Mutating a minibinder against a Desulfomicrobium helix-turn-helix protein

The target is a helix-turn-helix protein from Desulfomicrobium, possibly just one domain of it.

Target sequence: MLELTKTLRTDGLVVISAAIPADRVDAVARAIVDAVEANIPADEVFPESTPGRVLAGARGLRGMTQAALAAVIGVHKSHISGMERGARPIGKGMAKKLGEALDMNWKVFLG

Starting binder sequence: SVHKKYYKEIMKYYSDKDDEFTKKIVKEIKEKGKPITLKNIRKVLYKKFKEKAKKLKEETGEEISEDVLLFIIKVVANMIMEEVESQ

The predicted pose of the binder on its target:
Amino acid sequence: MLELTKTLRTDGLVVISAAIPADRVDAVARAIVDAVEANIPADEVFPESTPGRVLAGARGLRGMTQAALAAVIGVHKSHISGMERGARPIGKGMAKKLGEALDMNWKVFLG
Amino acid sequence: SVHKKYYKEIMKYYSDKDDEFTKKIVKEIKEKGKPITLKNIRKVLYKKFKEKAKKLKEETGEEISEDVLLFIIKVVANMIMEEVESQ
Repeated sequence: MLELTKTLRTDGLVVISAAIPADRVDAVARAIVDAVEANIPADEVFPESTPGRVLAGARGLRGMTQAALAAVIGVHKSHISGMERGARPIGKGMAKKLGEALDMNWKVFLG
Repeated sequence: SVHKKYYKEIMKYYSDKDDEFTKKIVKEIKEKGKPITLKNIRKVLYKKFKEKAKKLKEETGEEISEDVLLFIIKVVANMIMEEVESQ
């Protein structure tokens, strides 16, 4: 049976703890997230940022084209465009190369 | 470029009056009855930084790309959250 406890943190947040069947964890977690995020006014909705969008933004801040960045890293332009669209994942090794090329903390590219 | 100028303006406001900006953002979130989270910090920053981007467009005629805007917000929000957690 579901047992639910609540613990108040010093920052005013509440920790909710429950023992639930393992096959129900995702459904319960989604319900908690949905409830916490309720009442956000529509005019406060903003675009989500994917790793690809982060890359496009970082490249744009440095004023580099996809082709220029690809040349610096030593890959074809399609690698950059694929990563920015989300068609190609950004792994740790690639994130480090991007960080060096863009002079930024490589961890920003890991989602 | 307009992106570099925008970034400098944002970082100038955030620099070395180092807890004042964070306190203002945190106060705004608390006044709405919301928890202090990266998501809520990013939402407040988005509204403020869009306003600054609009003013910069009026001055330069060039728009700030949404991807660059969101990247800058990610950086600043992480800095704010680290400051909050260190207190």

All structures and binding effects here are model predictions, and experiments might show something different.

What happens with the binder mutations P35L and E66R? P35 sits in a loop with no consistent target contact, while E66, on helix 4, grazes the target's P47 and R53.

Result: Predicted binding is about the same, and the starting design remains the current lead. The variant has no reliable pose, so the effect of placing a positive charge near the target's R53 is unclear.

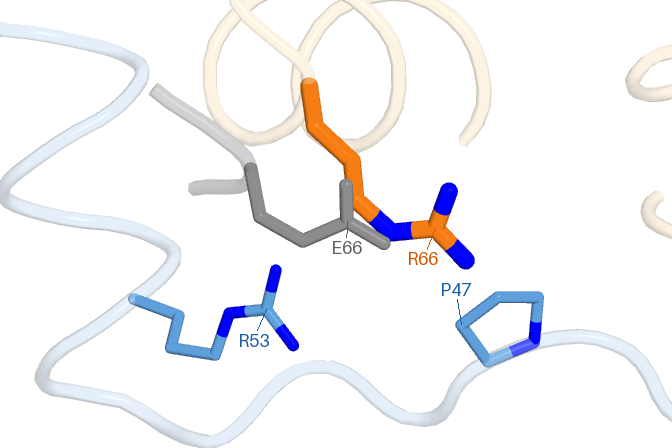
E66R near target P47 and R53, with the old side chain gray, the new one orange and target residues blue. Dashes in these pictures mark polar contacts in a single prediction; the discussion ignores those that don't recur across predictions.

How does a design with K32N, K43R and L70A fare? K32, on helix 2, has no regular contact. K43, on helix 3, rests against target I40 and F46, and L70, on helix 4, against target P47.

Result: Computed binding goes down, and the pose is uncertain. Alanine may be too short to cover the target's proline, but any of the mutations could be responsible.

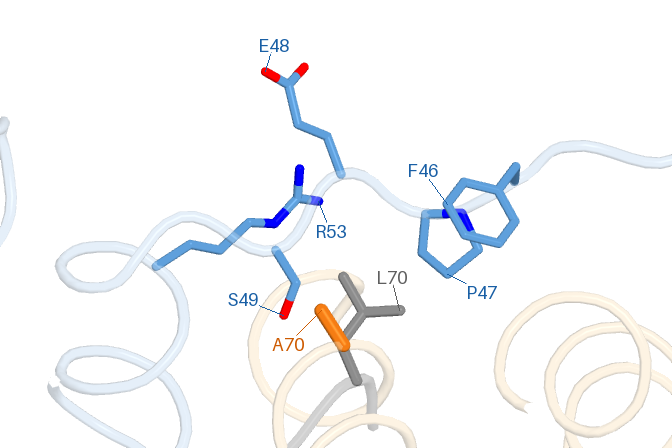
L70A with target F46, P47, E48, S49 and R53.

What does K74M do? This helix 4 lysine lies against the target's V54 and V108.

Result: Predicted binding hardly changes, so lysine stays. Methionine touches the same valines, suggesting that either long side chain can supply the nonpolar contact.

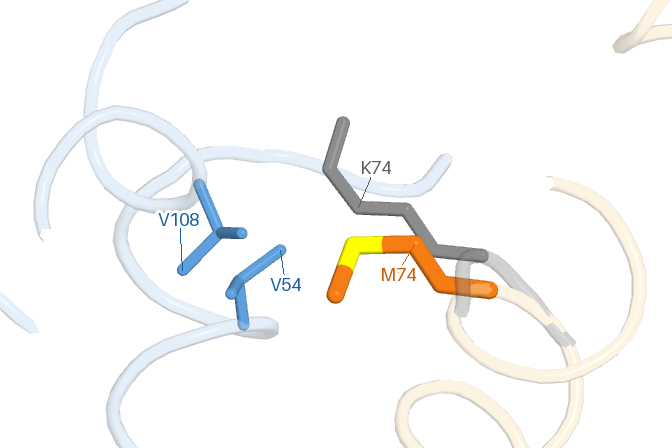
K74M beside target V54 and V108.

What about K50L with F71V? K50, on helix 3, makes no lasting contact. F71, on helix 4, spreads across target V54, G57, A58, L61, M104 and V108.

Result: Predicted binding is stronger, and this design becomes the current lead. V71 keeps target V54, G57, A58 and M104, while binder I72 picks up L61 and binder I73 and K74 reach F46. L50 has no consistent partner. A smaller residue at 71 may let helix 4 settle against the target's helix, though neither mutation is tested alone.

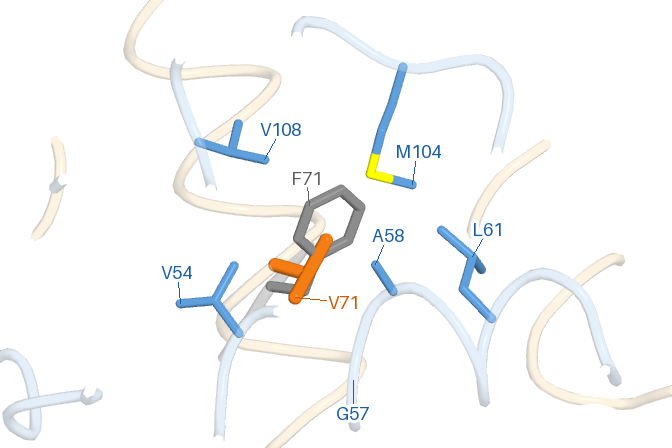
F71V among target V54, G57, A58, L61, M104 and V108.

What follows from Y46L? The binder's Y46, on helix 3, covers the target loop residues V45, F46 and P47.

Result: Computed binding drops, and the variant cannot be placed with confidence. Aromatic rings stack well against phenylalanine and proline, so leucine probably offers this loop too little flat surface.

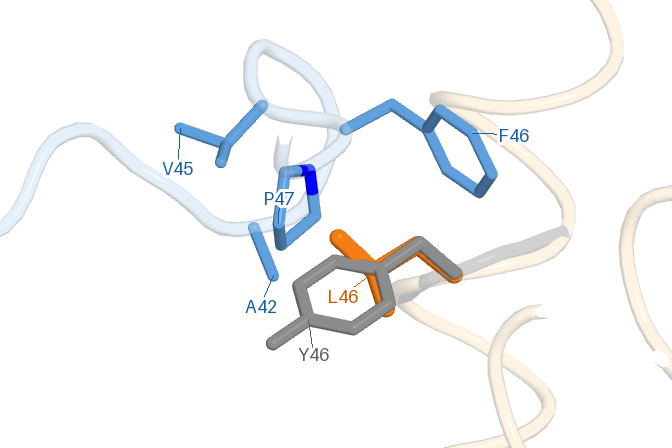
Y46L laid onto the earlier design's pose, with target A42, V45, F46 and P47.

How do R42Y, K43R and L70E behave together? On helix 3, R42 touches target F46 and hydrogen-bonds to the backbone of target G111, while K43 contacts target E44. Binder L70 lies on target F46 and P47.

Result: This design has weaker predicted binding and no dependable pose. Putting a charged glutamate against nonpolar rings is a plausible cost, although it cannot be separated from the other mutations.

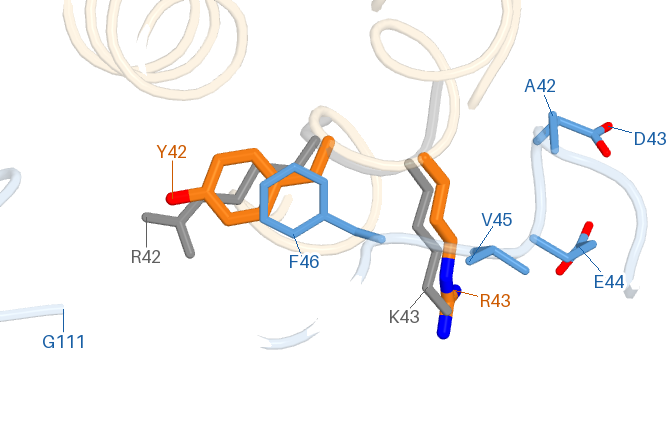
K43R and R42Y laid onto the earlier design's pose, near target D43, E44, F46 and G111.

And R42M by itself? The arginine it replaces contacts the target's F46 and the backbone of its G111.

Result: Computed binding goes up, making this the current lead. M42 gives up the hydrogen bond but stays on target F46, as binder L70, I73 and K74 leave that ring. Binder K32 now reaches target I40, and K34 reaches N39 and I40. A flexible, uncharged side chain likely suits the phenylalanine better.

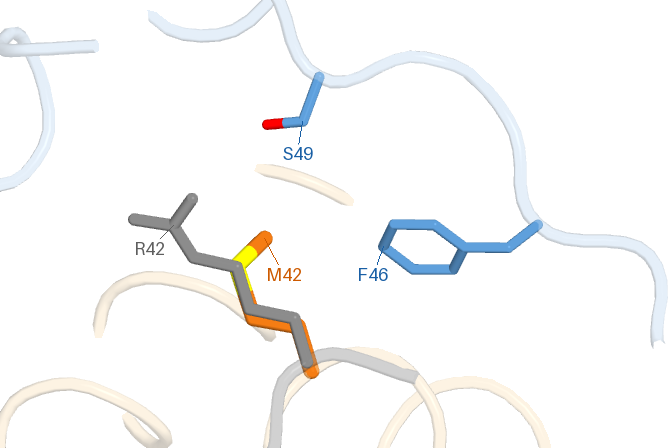
R42M near target F46 and S49, with the old binder laid onto the new pose.

What comes of K32M, Y46M and L70Y? In the current lead, binder K32 touches target I40, Y46 touches target F46 and P47, and L70 touches target P47.

Result: Predicted binding is weaker. M32 retains I40, but M46 loses P47, and Y70 contacts target F46, S49 and V54. Binder K43 gains a salt bridge to target D34, while binder E66 loses one to target R53. Removing the ring at 46 may hurt, as with Y46L, but the bulkier residue at 70 could also matter.

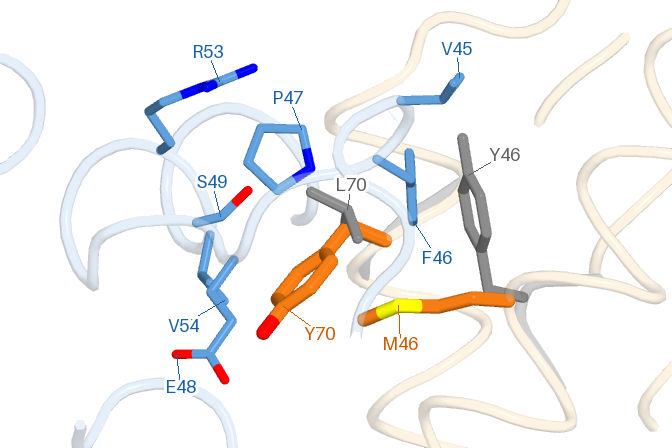
L70Y and Y46M around target F46, P47, S49, R53 and V54.

What is the effect of K39F? This helix 3 lysine forms a salt bridge with the target's E37.

Result: Computed binding falls sharply. F39 meets target F46, but the salt bridge is gone, and binder K32 and K34 lose their contacts around target I40. The charge pair may help hold this edge of the interface in a way that an added ring cannot.

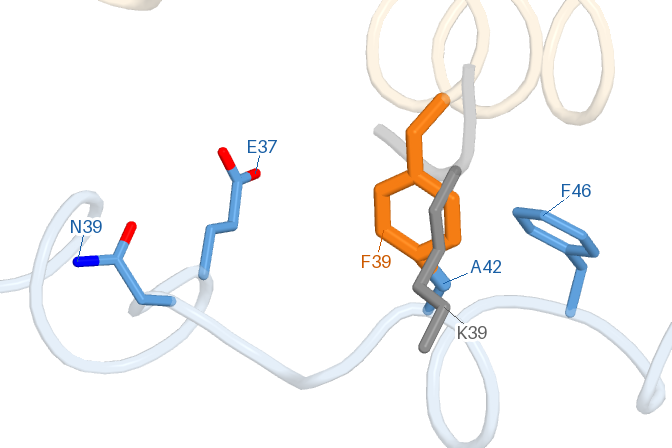
K39F with target E37, N39, A42 and F46.

How about K39A, V44F and V68A? Binder K39 pairs with target E37, and V44, also on helix 3, brushes target I40. V68, on helix 4, fits against target G57, G60 and L61.

Result: Predicted binding is much weaker, and the binder shifts position. A39 only skims the target, F44 finds no regular partner, and A68 keeps just L61. Losing the lysine again fits the K39F outcome. Glycines also leave room on a helix surface that valine probably fills better than alanine, though neither explanation is isolated here.

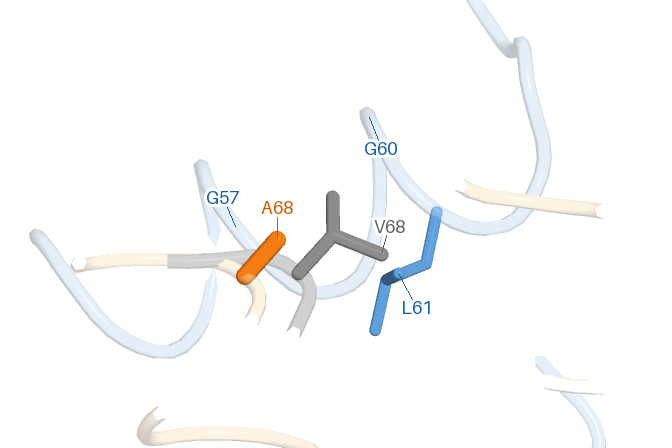
V68A facing target G57, G60 and L61.

What does D67N change? On helix 4, D67 makes a salt bridge with target R53 and touches target A56.

Result: Computed binding goes down. N67 still lies against the arginine and hydrogen-bonds to it, but a neutral amide likely attracts it less than aspartate does. Some contacts with target A38, N39 and I40 also disappear.

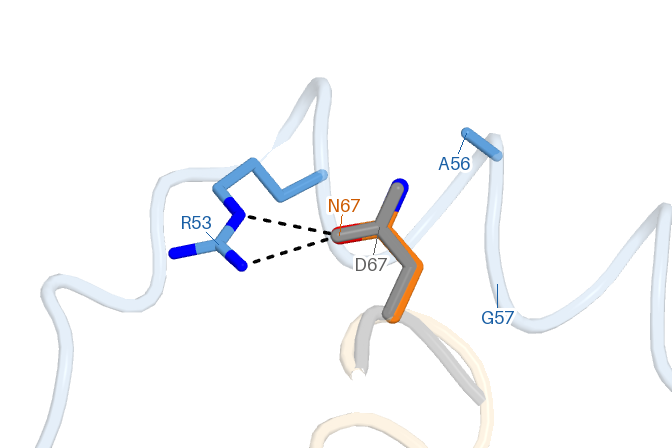
D67N near target R53, A56 and G57, with the old binder laid onto the new pose.

Where do P35N, E66V and V71I take the design? Binder P35 now touches target A38. E66 contacts target P47 and pairs with R53, and V71 sits on target V54, G57 and A58.

Result: Predicted binding is far weaker, with no trustworthy pose. The lost charge pair, extra bulk at 71 and a more flexible loop are all possible causes.

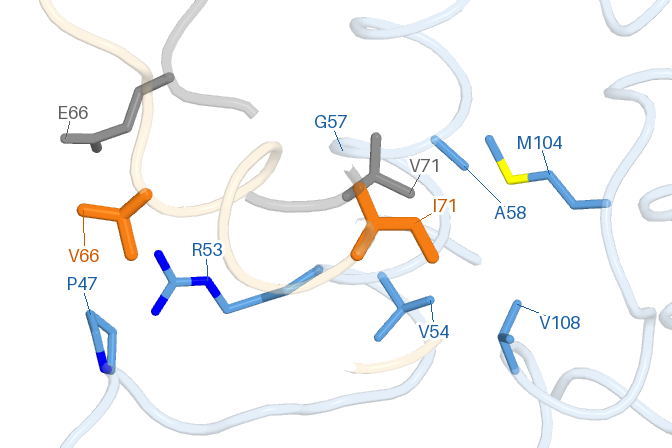
V71I and E66V with target P47, R53, V54, G57 and A58.

What happens with V75M? This helix 4 valine only just reaches the target's V108.

Result: Computed binding rises, and the design takes over as the current lead. M75 settles against target M104. The longer side chain apparently reaches nonpolar surface that valine leaves uncovered.

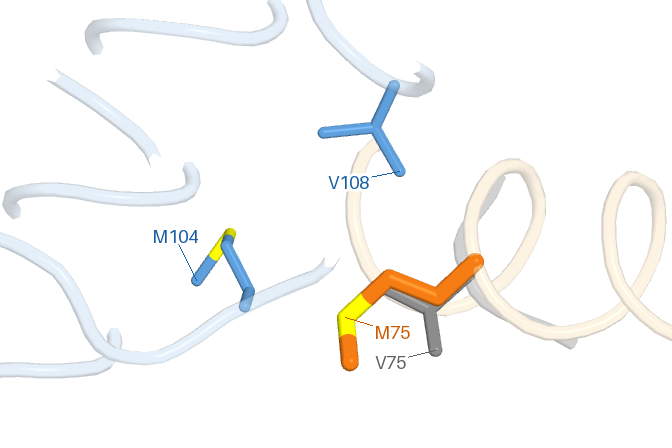
V75M beside target M104 and V108.

How does the pair K34M and V44I do? The binder's loop residue K34 touches target N39 and I40, and its V44 has a glancing contact with I40.

Result: Predicted binding is essentially unchanged, and neither mutation is kept. Both new residues contact target I40, while the contact with N39 is lost. More nonpolar surface here seems to offer little.

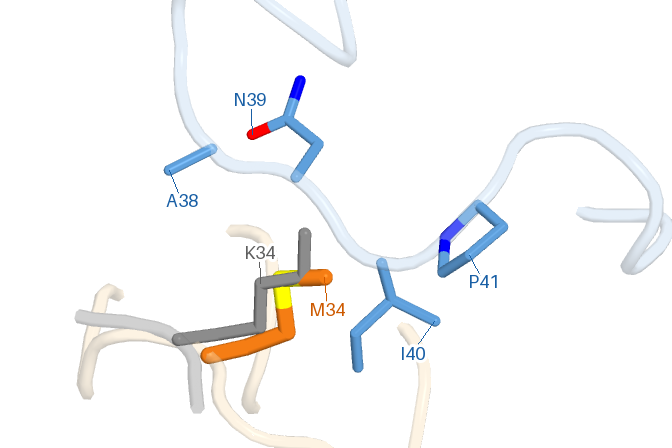
K34M near target A38, N39, I40 and P41.

What about combining Y46W, D67N and N78I? Binder Y46 lies on target F46 and P47 and hydrogen-bonds to the backbone of V45. D67 pairs with target R53, and N78, on helix 4, grazes target K107 and V108.

Result: Predicted binding is stronger, and all three mutations enter the current lead. W46 preserves the tyrosine's contacts with a larger ring system, I78 lies against target K107 and V108, and N67 hydrogen-bonds to R53. Binder K32 and K34 lose their contacts around target I40, so these appear dispensable. Because D67N alone lowers computed binding, the gain probably comes from W46, I78 or both.

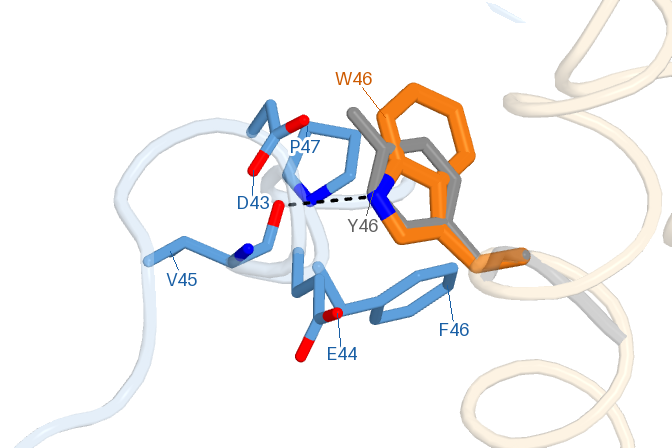
Y46W near target V45, F46 and P47, with the old binder laid onto the new pose.

What does N67M do? The binder's asparagine rests on target R53 and hydrogen-bonds to it.

Result: Computed binding declines. M67 touches target A56 instead, and binder L70 also loses contact with R53. Together with D67N, this suggests that the arginine favors a charged partner, then a polar one, over a nonpolar one.

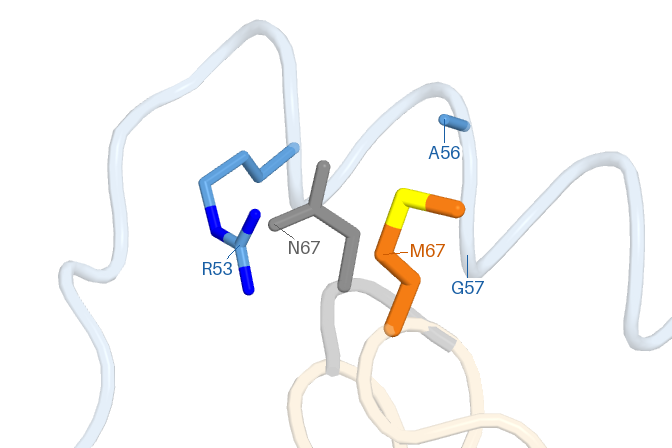
N67M with target R53, A56 and G57.

How do Y6L, K17R and E51K affect the design? Y6 and K17 are on helix 1 and E51 is on helix 3, and none has a consistent target contact.

Result: Computed binding goes up, and the mutations are kept. The new residues make no regular contact either, although binder L50 now touches target E44. The contacts do not clearly explain the gain.

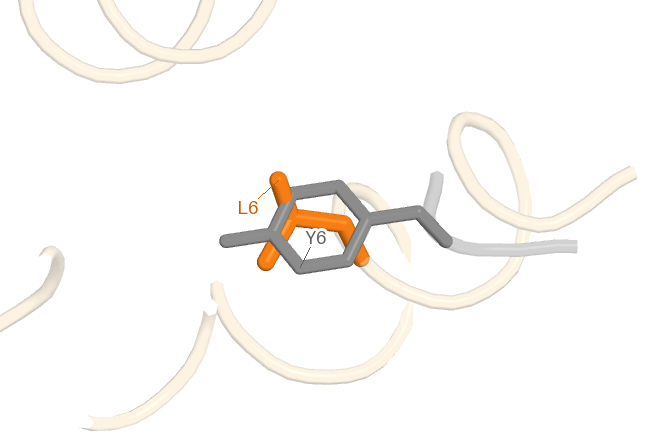
Y6L, with no target residue close enough to be drawn.

This last design is the best overall, with a confidently modelled interface and far stronger predicted binding than the start. It carries Y6L, K17R, R42M, Y46W, K50L, E51K, D67N, F71V, V75M and N78I.

Final binder sequence: SVHKKLYKEIMKYYSDRDDEFTKKIVKEIKEKGKPITLKNIMKVLWKKFLKKAKKLKEETGEEISENVLLVIIKMVAIMIMEEVESQ

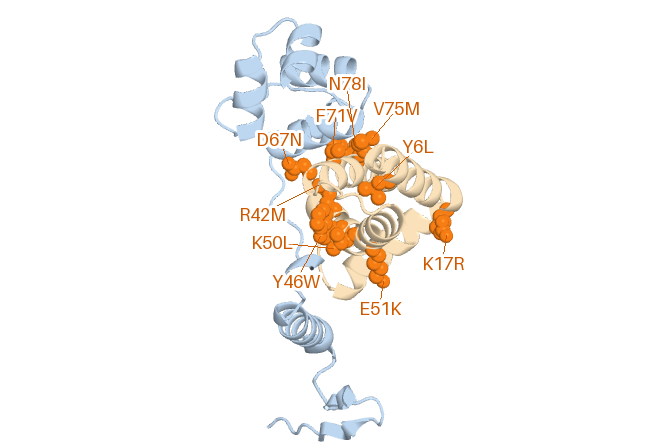
The final complex, with the target pale blue, the binder pale orange and side chains that differ from the start as orange spheres.

For this target, the predictions favor a mostly nonpolar interface carried by binder helices 3 and 4. The target's F46 and P47 loop suits an aromatic residue at binder position 46, with methionine at 42 and leucine at 70 nearby. The target helix running through V54, G57, G60 and L61 suits compact valines at 68 and 71. Methionine at 75 reaches target M104, and isoleucine at 78 covers K107 and V108.

Around that core, the predictions favor polar partners for target R53: glutamate at binder position 66 and a hydrogen-bond acceptor at 67, where aspartate beats asparagine in the direct comparison. The final model also pairs binder K54 with target D43 and binder E82 with target K107, though neither position is tested. The predictions argue against removing the ring at 46, making 67 nonpolar or replacing the lysine at 39. Shrinking 68, enlarging 71 and replacing L70 also call for caution, but that evidence comes only from combined mutations.